# Shaping a nanobody against CRISPR protein Csm2

The nanobody in this study covers a surface of the bacterial CRISPR system Cms protein Csm2 where a loop near the N-terminus lies beside a helical face. The surface mixes aromatic and aliphatic side chains with charged groups and exposed backbone.

Target sequence: MTVQLWKDRAGGVIDPELFSSTAEALARKVNQERLASRDKANKPTQLRKFFDEVTRYKGMTEASPEEFPSLLPYIKMLNAKAAYAAGRDLIGATFKEFINDSLKQVQDRKDFELFCAFFEAFLGYYKFCAEKEGSQPAASSQGNRREYVPNNRA

Starting nanobody, 126 residues: EVQLVESGGGVVQPGGSLRLSCAASGFTRNVPAMHWVRQAPGKGPEWVSSILISSDLTLYADSVKGRFTISRDNSKNTLYLQMNSLRPEDTALYYCARTKSFFDLPLFIRNLGSYSSQGTLVTVSS

Backbone model:
Amino acid sequence: MTVQLWKDRAGGVIDPELFSSTAEALARKVNQERLASRDKANKPTQLRKFFDEVTRYKGMTEASPEEFPSLLPYIKMLNAKAAYAAGRDLIGATFKEFINDSLKQVQDRKDFELFCAFFEAFLGYYKFCAEKEGSQPAASSQGNRREYVPNNRA
Amino acid sequence: EVQLVESGGGVVQPGGSLRLSCAASGFTRNVPAMHWVRQAPGKGPEWVSSILISSDLTLYADSVKGRFTISRDNSKNTLYLQMNSLRPEDTALYYCARTKSFFDLPLFIRNLGSYSSQGTLVTVSS
């Protein structure tokens, strides 16, 4: 499954389903692989480590946007981390391919920030999928209930 | 509690322009994105545009590309939607939204039809 970040990069156009059905479909497939591995691959904490690294580079680019070209090779080293994790059965093929294919689409800071936003949406759906599959702290989760904003906004 | 107040809607002829505003009555720094979503009579809700607060990255639906521009005023926590070259199919009730996570946007859109007290109406008609 290949995620296409931009529908029209020059026009700033994304598929309206990018942060919804696309992110959810990816999360469900990655969760299926976790279940097939009997929870050895794709643990939420393992996938979170990749997101934390991505978020660290996002913070660096926001602090010094002109340095993005210097940071890009290090951001792309996530491919090497994904290969290492996959070789140790810590992540499945779908998530590894998601990392690889997404980073091919990243040329500038705007591409990277769209990737970060999608990754966040994916992890949101993934947490939901993982919660549904077992006894999660999210069921005790009346305290982890969604502060879903629509009830607070007009 | 943060409230969002939409304004700027009205009746315009095809080809006309409007500028929508969305003012926040409270302030928070934990909001990663703001959005415009619309619902036309008899249709489901439709995402229109988003802006990522930390980077000012702007995102659009294909249906509004080149005609609509999302922006915000950093000092006033106010979101805008400049709508040019309006068409009859742009007729809708327009809502703004703030989300703490992109995961929350699809749930907001799914529940949008439940709102009856907010939004700003745009009618494009000759």

Residues are numbered sequentially along each chain, without an antibody numbering scheme. All structures and outcomes here are computed predictions about the interface, not measurements. Each candidate is made from the running best, initially the starting nanobody, and compared with it.

## 1. L57G

Binder L57 rests against K110, E113 and L114 on a target helix, and the edit removes its side chain. Variant L57G is predicted to behave as a severely compromised binder, so leucine stays.

The candidate cannot be placed reliably on the target. Glycine probably leaves a gap over L114 and the nonpolar stems of the two charged residues, and it may also loosen the binder's backbone.

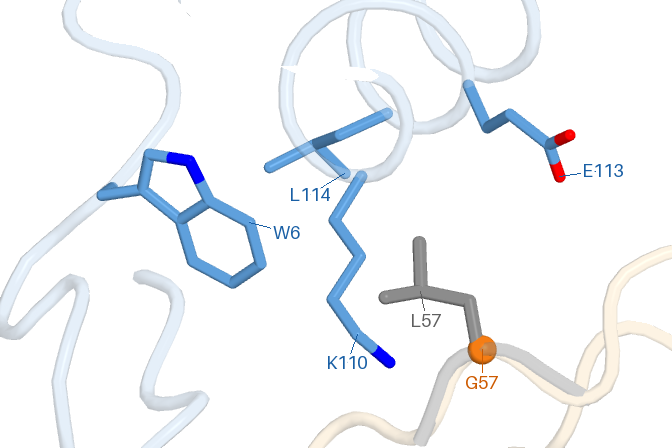
L57G laid onto the earlier design's pose, with the old side chain in gray, the new residue in orange and target W6, K110, E113 and L114 in blue. The close-ups each come from a single predicted structure, whose polar contacts are dashed; some don't hold up in repeat predictions, and the text doesn't count them.

## 2. P106I

Binder P106 touches S20 in the target's N-terminal loop. For the P106I variant, we'd expect binding to be stronger than the running best's, and the edit is carried forward.

I106 keeps S20 and also reaches target F19. Elsewhere, binder L52 and S54 settle against target E113 and E62, respectively. The branched hydrocarbon may fit this patch better, and removing proline's backbone constraint may let the binder seat more closely.

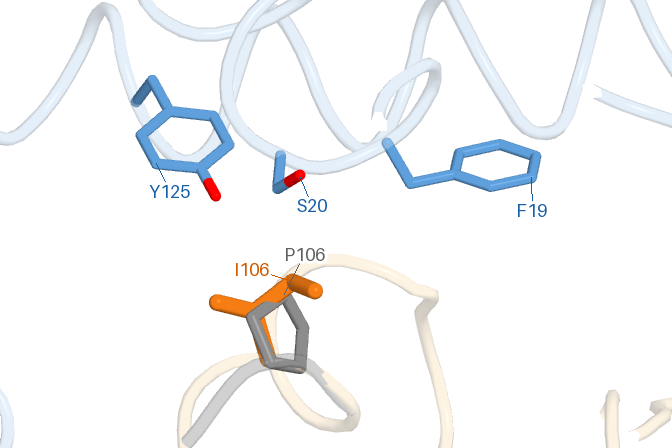
P106I with target F19, S20 and Y125.

## 3. D104T+L107H

In the running best, binder D104 has no stable partner, while binder L107 lies against P137 in the target's C-terminal stretch. Predicted affinity after D104T+L107H is essentially unchanged, and neither edit is kept.

The binder shifts, bringing T104 onto target Y148 and H107 onto target P150. Exchanging one set of contacts with this stretch for another appears to bring little net benefit.

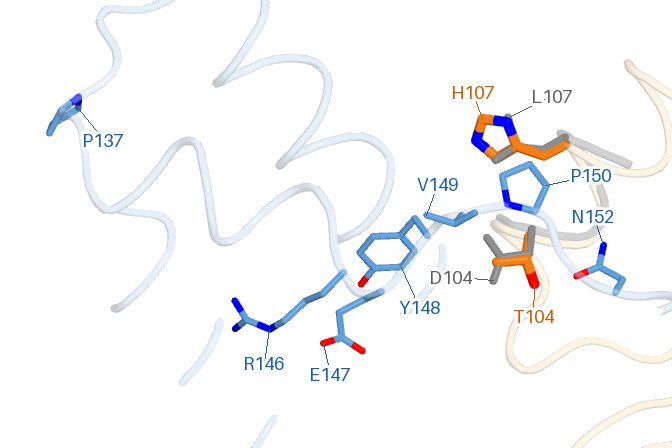
D104T+L107H with target P137, Y148, P150 and nearby residues.

## 4. L59T

Binder L59 sits in a hydrophobic cluster formed by target W6, I14 and L114. In the L59T variant, the modelled interaction with the target is greatly weakened, and the edit is dropped.

No dependable pose emerges. Threonine is shorter than leucine and carries a hydroxyl, so it probably underfills the cluster while placing a polar group among nonpolar neighbours.

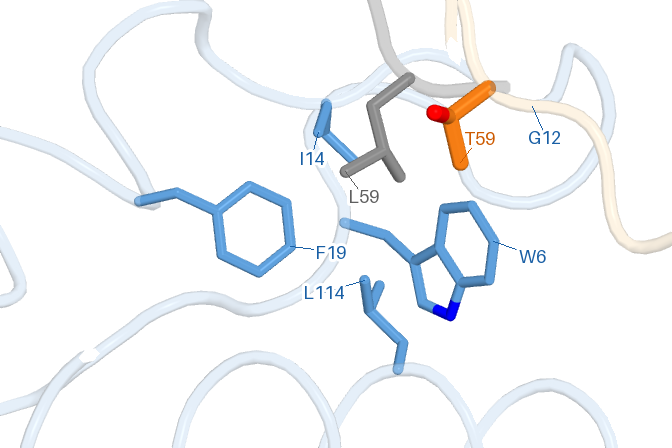
L59T with target W6, G12, I14, F19 and L114.

## 5. L59V

The same binder leucine, bridging target W6, I14 and L114, now becomes valine. With L59V, predicted binding deteriorates versus the running best, so L59 remains.

In a shifted pose, V59 retains W6 and I14 but loses L114. Valine resembles threonine in shape yet costs less, which suggests two separate needs here: nonpolar character, and enough length to span the target's loop and helix.

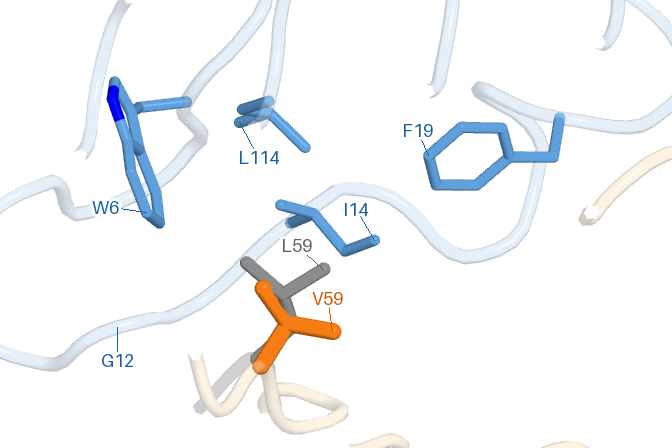
L59V with target W6, G12, I14, F19 and L114.

## 6. F102I+D104N

Binder F102 lies across target F19 and A117, whereas binder D104 makes no lasting contact. The F102I+D104N variant's predicted grip on the target is looser than before, and both edits are discarded.

I102 touches only F19, and N104 finds no steady partner. The pose moves, and binder L52 loses target E113. Giving up the broad aromatic ring is a plausible cause, but the charge at 104 disappears too, and the two effects cannot be separated.

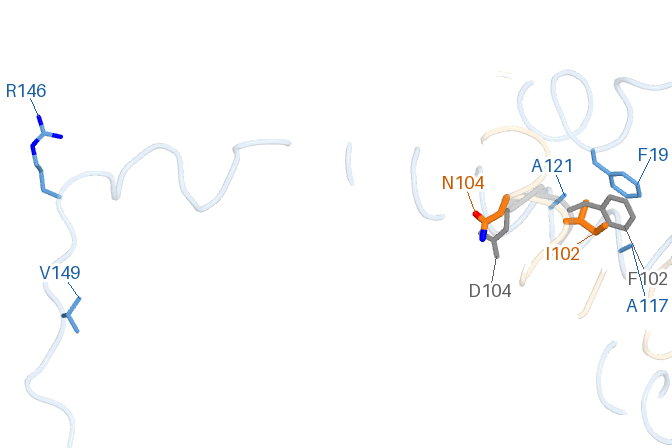
F102I+D104N with target F19, A117, A121, R146 and V149.

## 7. D104E

Binder D104, still without a regular partner, gains one methylene and keeps its negative charge. Variant D104E is predicted to behave as an improved binder, and the edit joins P106I in the running best.

The pose shifts, but E104 makes no persistent contact either, so the contacts do not explain the gain. A change in the binder loop's preferred shape is one possibility.

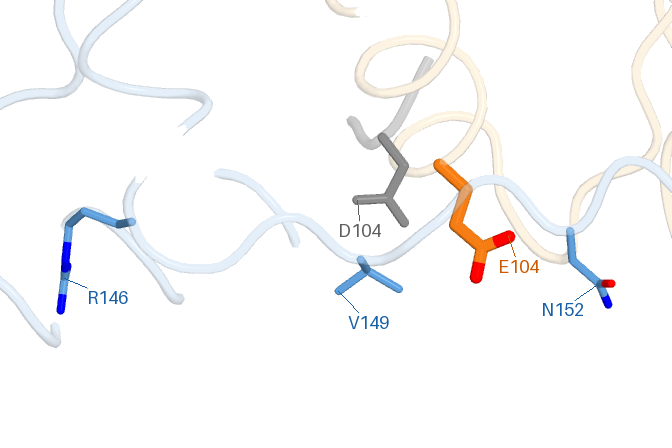
D104E with target R146, V149 and N152.

## 8. L107T+R110T

Binder L107 now has no consistent contact, while binder R110 forms a hydrogen bond with target N144. For the L107T+R110T variant, we'd expect weaker binding than the running best's, so neither edit is retained.

Neither threonine engages the target steadily, and binder S54 loses its hydrogen bond to target E113. The two missing bonds may account for the decline, although it cannot be assigned to either edit alone.

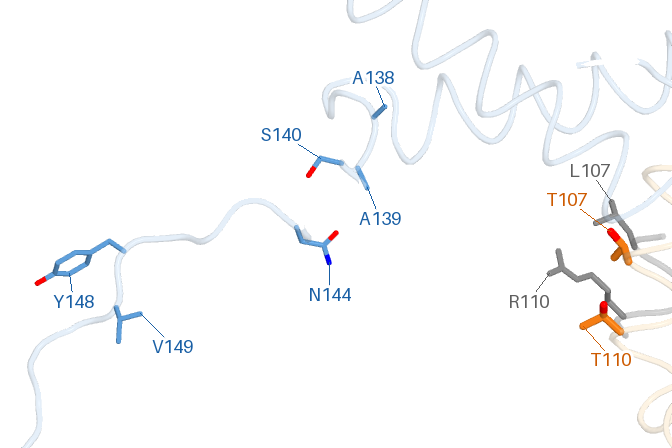
L107T+R110T with target A138, A139, S140, N144, Y148 and V149.

## 9. T58R+F103L

Binder T58 only grazes target G12, and binder F103 lies on the target helix at G124 and Y125. Computed affinity after T58R+F103L is improved, and both edits enter the running best.

R58 likewise just brushes G12. L103 keeps both helical contacts and adds target A121, while binder S101 eases away from target E120. Leucine may nestle better than a flat ring into the shallow surface left by alanine and glycine, but a contribution from arginine cannot be excluded.

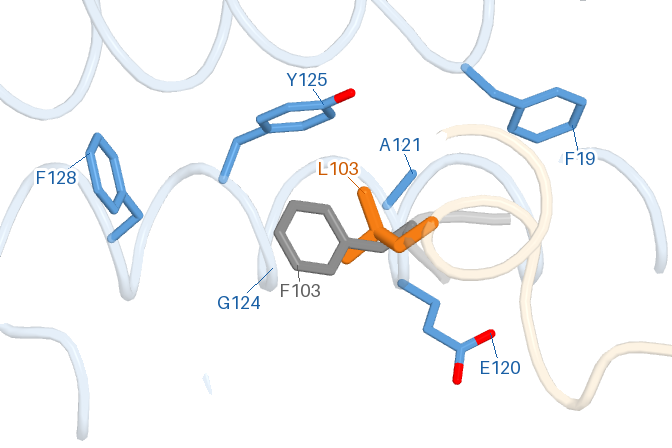
F103L with target F19, E120, A121, G124, Y125 and F128.

## 10. R58K

Binder R58, in marginal contact with target G12, is exchanged for another positively charged residue. In the R58K variant, the predicted interaction is preserved at about the same level, and arginine stays.

The lysine also skims G12, and a shift in pose brings binder E104 against target Y148. With so little direct contact, position 58 seems to accept either side chain.

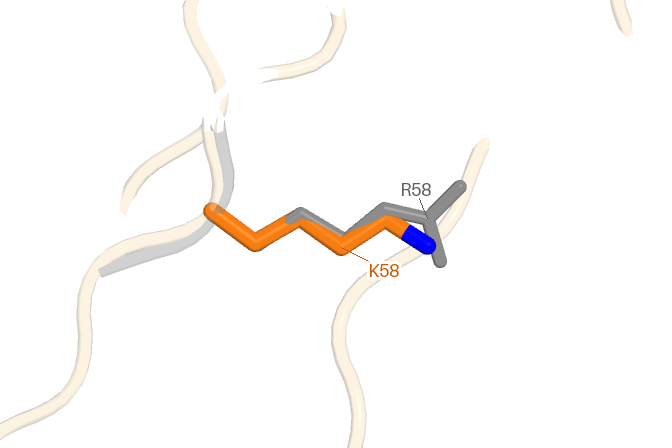
R58K, with the old binder laid onto the new pose and no target residue close enough to be drawn.

## 11. S55E

Binder S55 lightly touches target R109, K110 and E113. With S55E, predicted binding holds steady versus the running best, and the edit is not adopted.

E55 lies against R109 and E113, forming a salt bridge with the first and a backbone hydrogen bond with the second. However, binder S54 loses its hydrogen bond to E113. That loss, together with the cost of stripping water from a carboxylate near another acid, may cancel the gains.

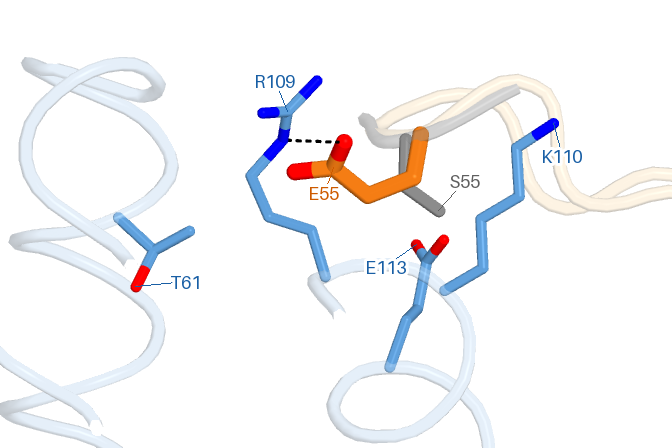
S55E with target T61, R109, K110 and E113.

## 12. I106L

Binder I106, which at this stage rests only on target S20, becomes its isomer leucine. The I106L variant's modelled grip is looser than before, so isoleucine is retained.

L106 still touches S20, leaving no obvious explanation in the contacts. Isoleucine branches closer to the backbone, which may give a better local fit or loop shape.

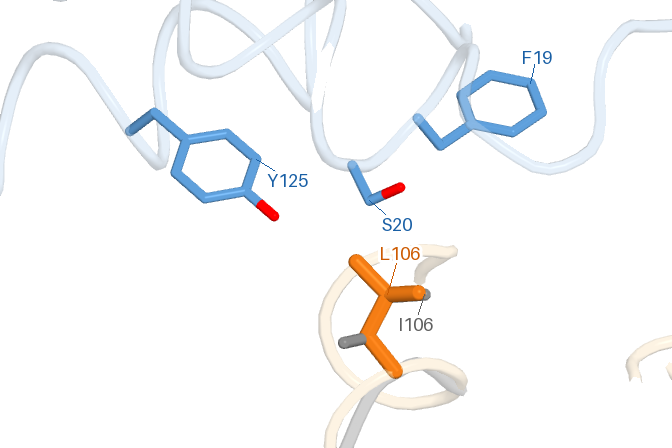
I106L with target F19, S20 and Y125, the old binder laid onto the new pose.

## 13. S101P

Binder S101 makes only glancing contact with target E120. Variant S101P is predicted to behave as a badly compromised binder, and serine stays.

P101 has no stable contact, and the losses spread: binder L52 and S54 both lose their interactions with target E113, and binder L103 leaves target A121. Proline restricts the backbone and lacks an amide hydrogen, so it probably distorts the loop that presents binder F102 and L103.

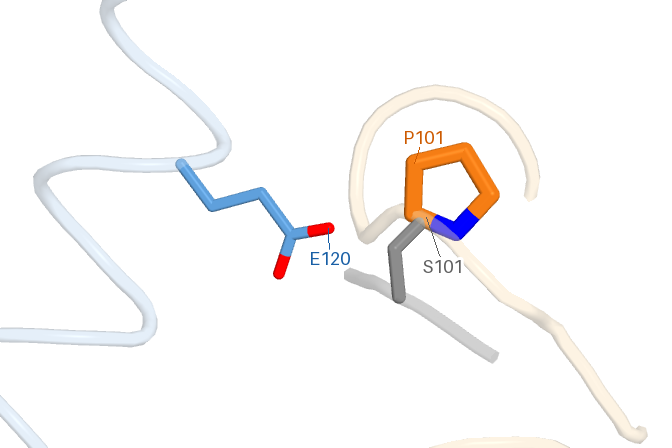
S101P with target E120.

## 14. I106F

Binder I106, against target S20, is replaced by a larger aromatic residue. For the I106F variant, we'd expect binding to be weaker than the running best's, and the edit is set aside.

F106 touches target F19 as well as S20, so wider contact does not ensure a better fit. The ring may be too bulky, and like leucine it lacks isoleucine's branch next to the backbone.

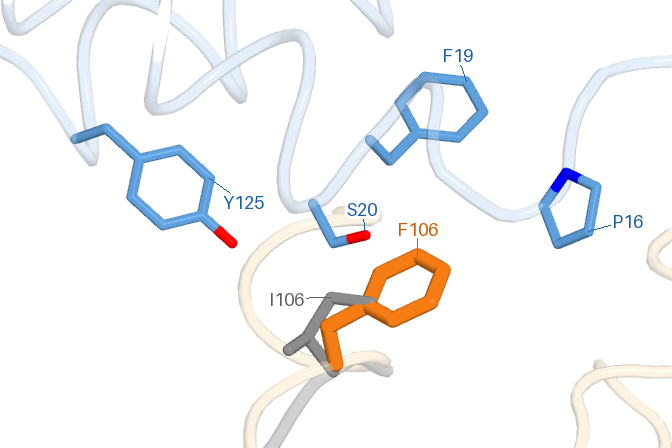
I106F with target P16, F19, S20 and Y125.

## 15. S55R+F102Y

Binder S55 brushes target R109, K110 and E113, while binder F102 covers target F19 and A117. Predicted affinity after S55R+F102Y is sharply reduced, and neither edit is kept.

The pose is too uncertain to assign contacts. Arginine could be repelled by R109 and K110, and the tyrosine hydroxyl could be buried without a partner. Either or both may be responsible.

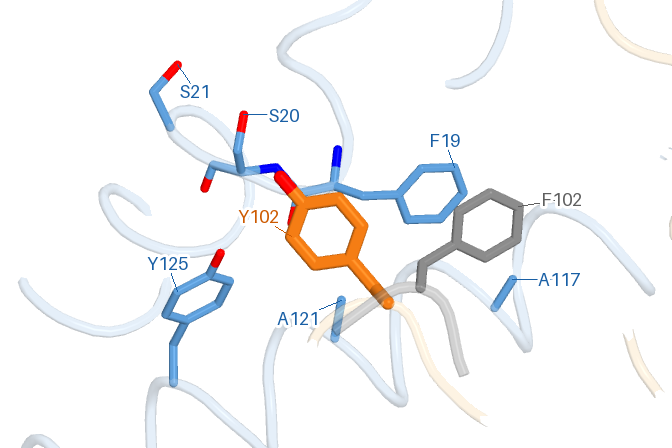
F102Y laid onto the earlier design's pose, with target F19, S20, S21, A117, A121 and Y125.

## What Csm2 wants from a binder

The best design overall is candidate 9, which carries T58R+F103L+D104E+P106I. Its interface is modelled with confidence, and it is predicted to bind far better than the starting nanobody.

Final sequence: EVQLVESGGGVVQPGGSLRLSCAASGFTRNVPAMHWVRQAPGKGPEWVSSILISSDLRLYADSVKGRFTISRDNSKNTLYLQMNSLRPEDTALYYCARTKSFLELILFIRNLGSYSSQGTLVTVSS

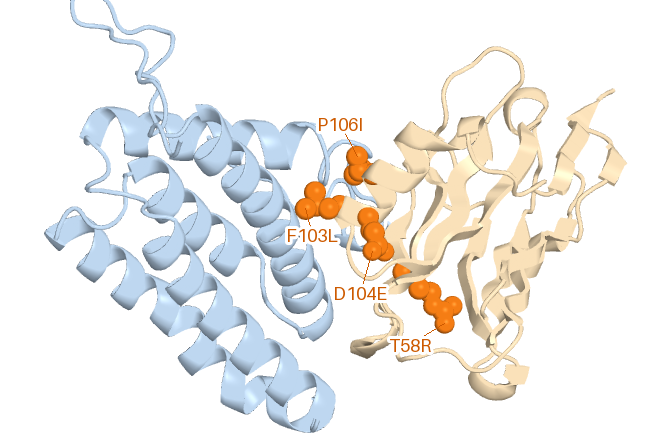
The final complex, with the target in pale blue, the binder in pale orange and the side chains that differ from the start as orange spheres.

The predictions favor a closely fitted hydrophobic core. Binder L57 and L59 together cover target W6, I14, K110 and L114, and binder F102 spans target F19 and A117. Isoleucine suits binder position 106, beside target S20, better than proline, leucine or phenylalanine. Binder L103 covers target A121, G124 and Y125, although its benefit is seen only together with T58R. Glutamate is preferred to aspartate at binder position 104, despite having no steady partner.

Several unedited positions complete the interface. Binder W47 lies on target I14 and P16, and binder Y60 pairs its backbone with target G12 and I14. Binder D62 and K65 form salt bridges with target K7 and D8, respectively, while binder S54 hydrogen-bonds to target E62 and E113.

On the binder, the predictions argue against shrinking L57 or L59, making position 59 polar, or placing proline at 101. Paired edits also suggest caution in replacing F102 or R110. Overall, they favor nonpolar side chains of matching length and branching, held on an undistorted loop, over simply adding contacts.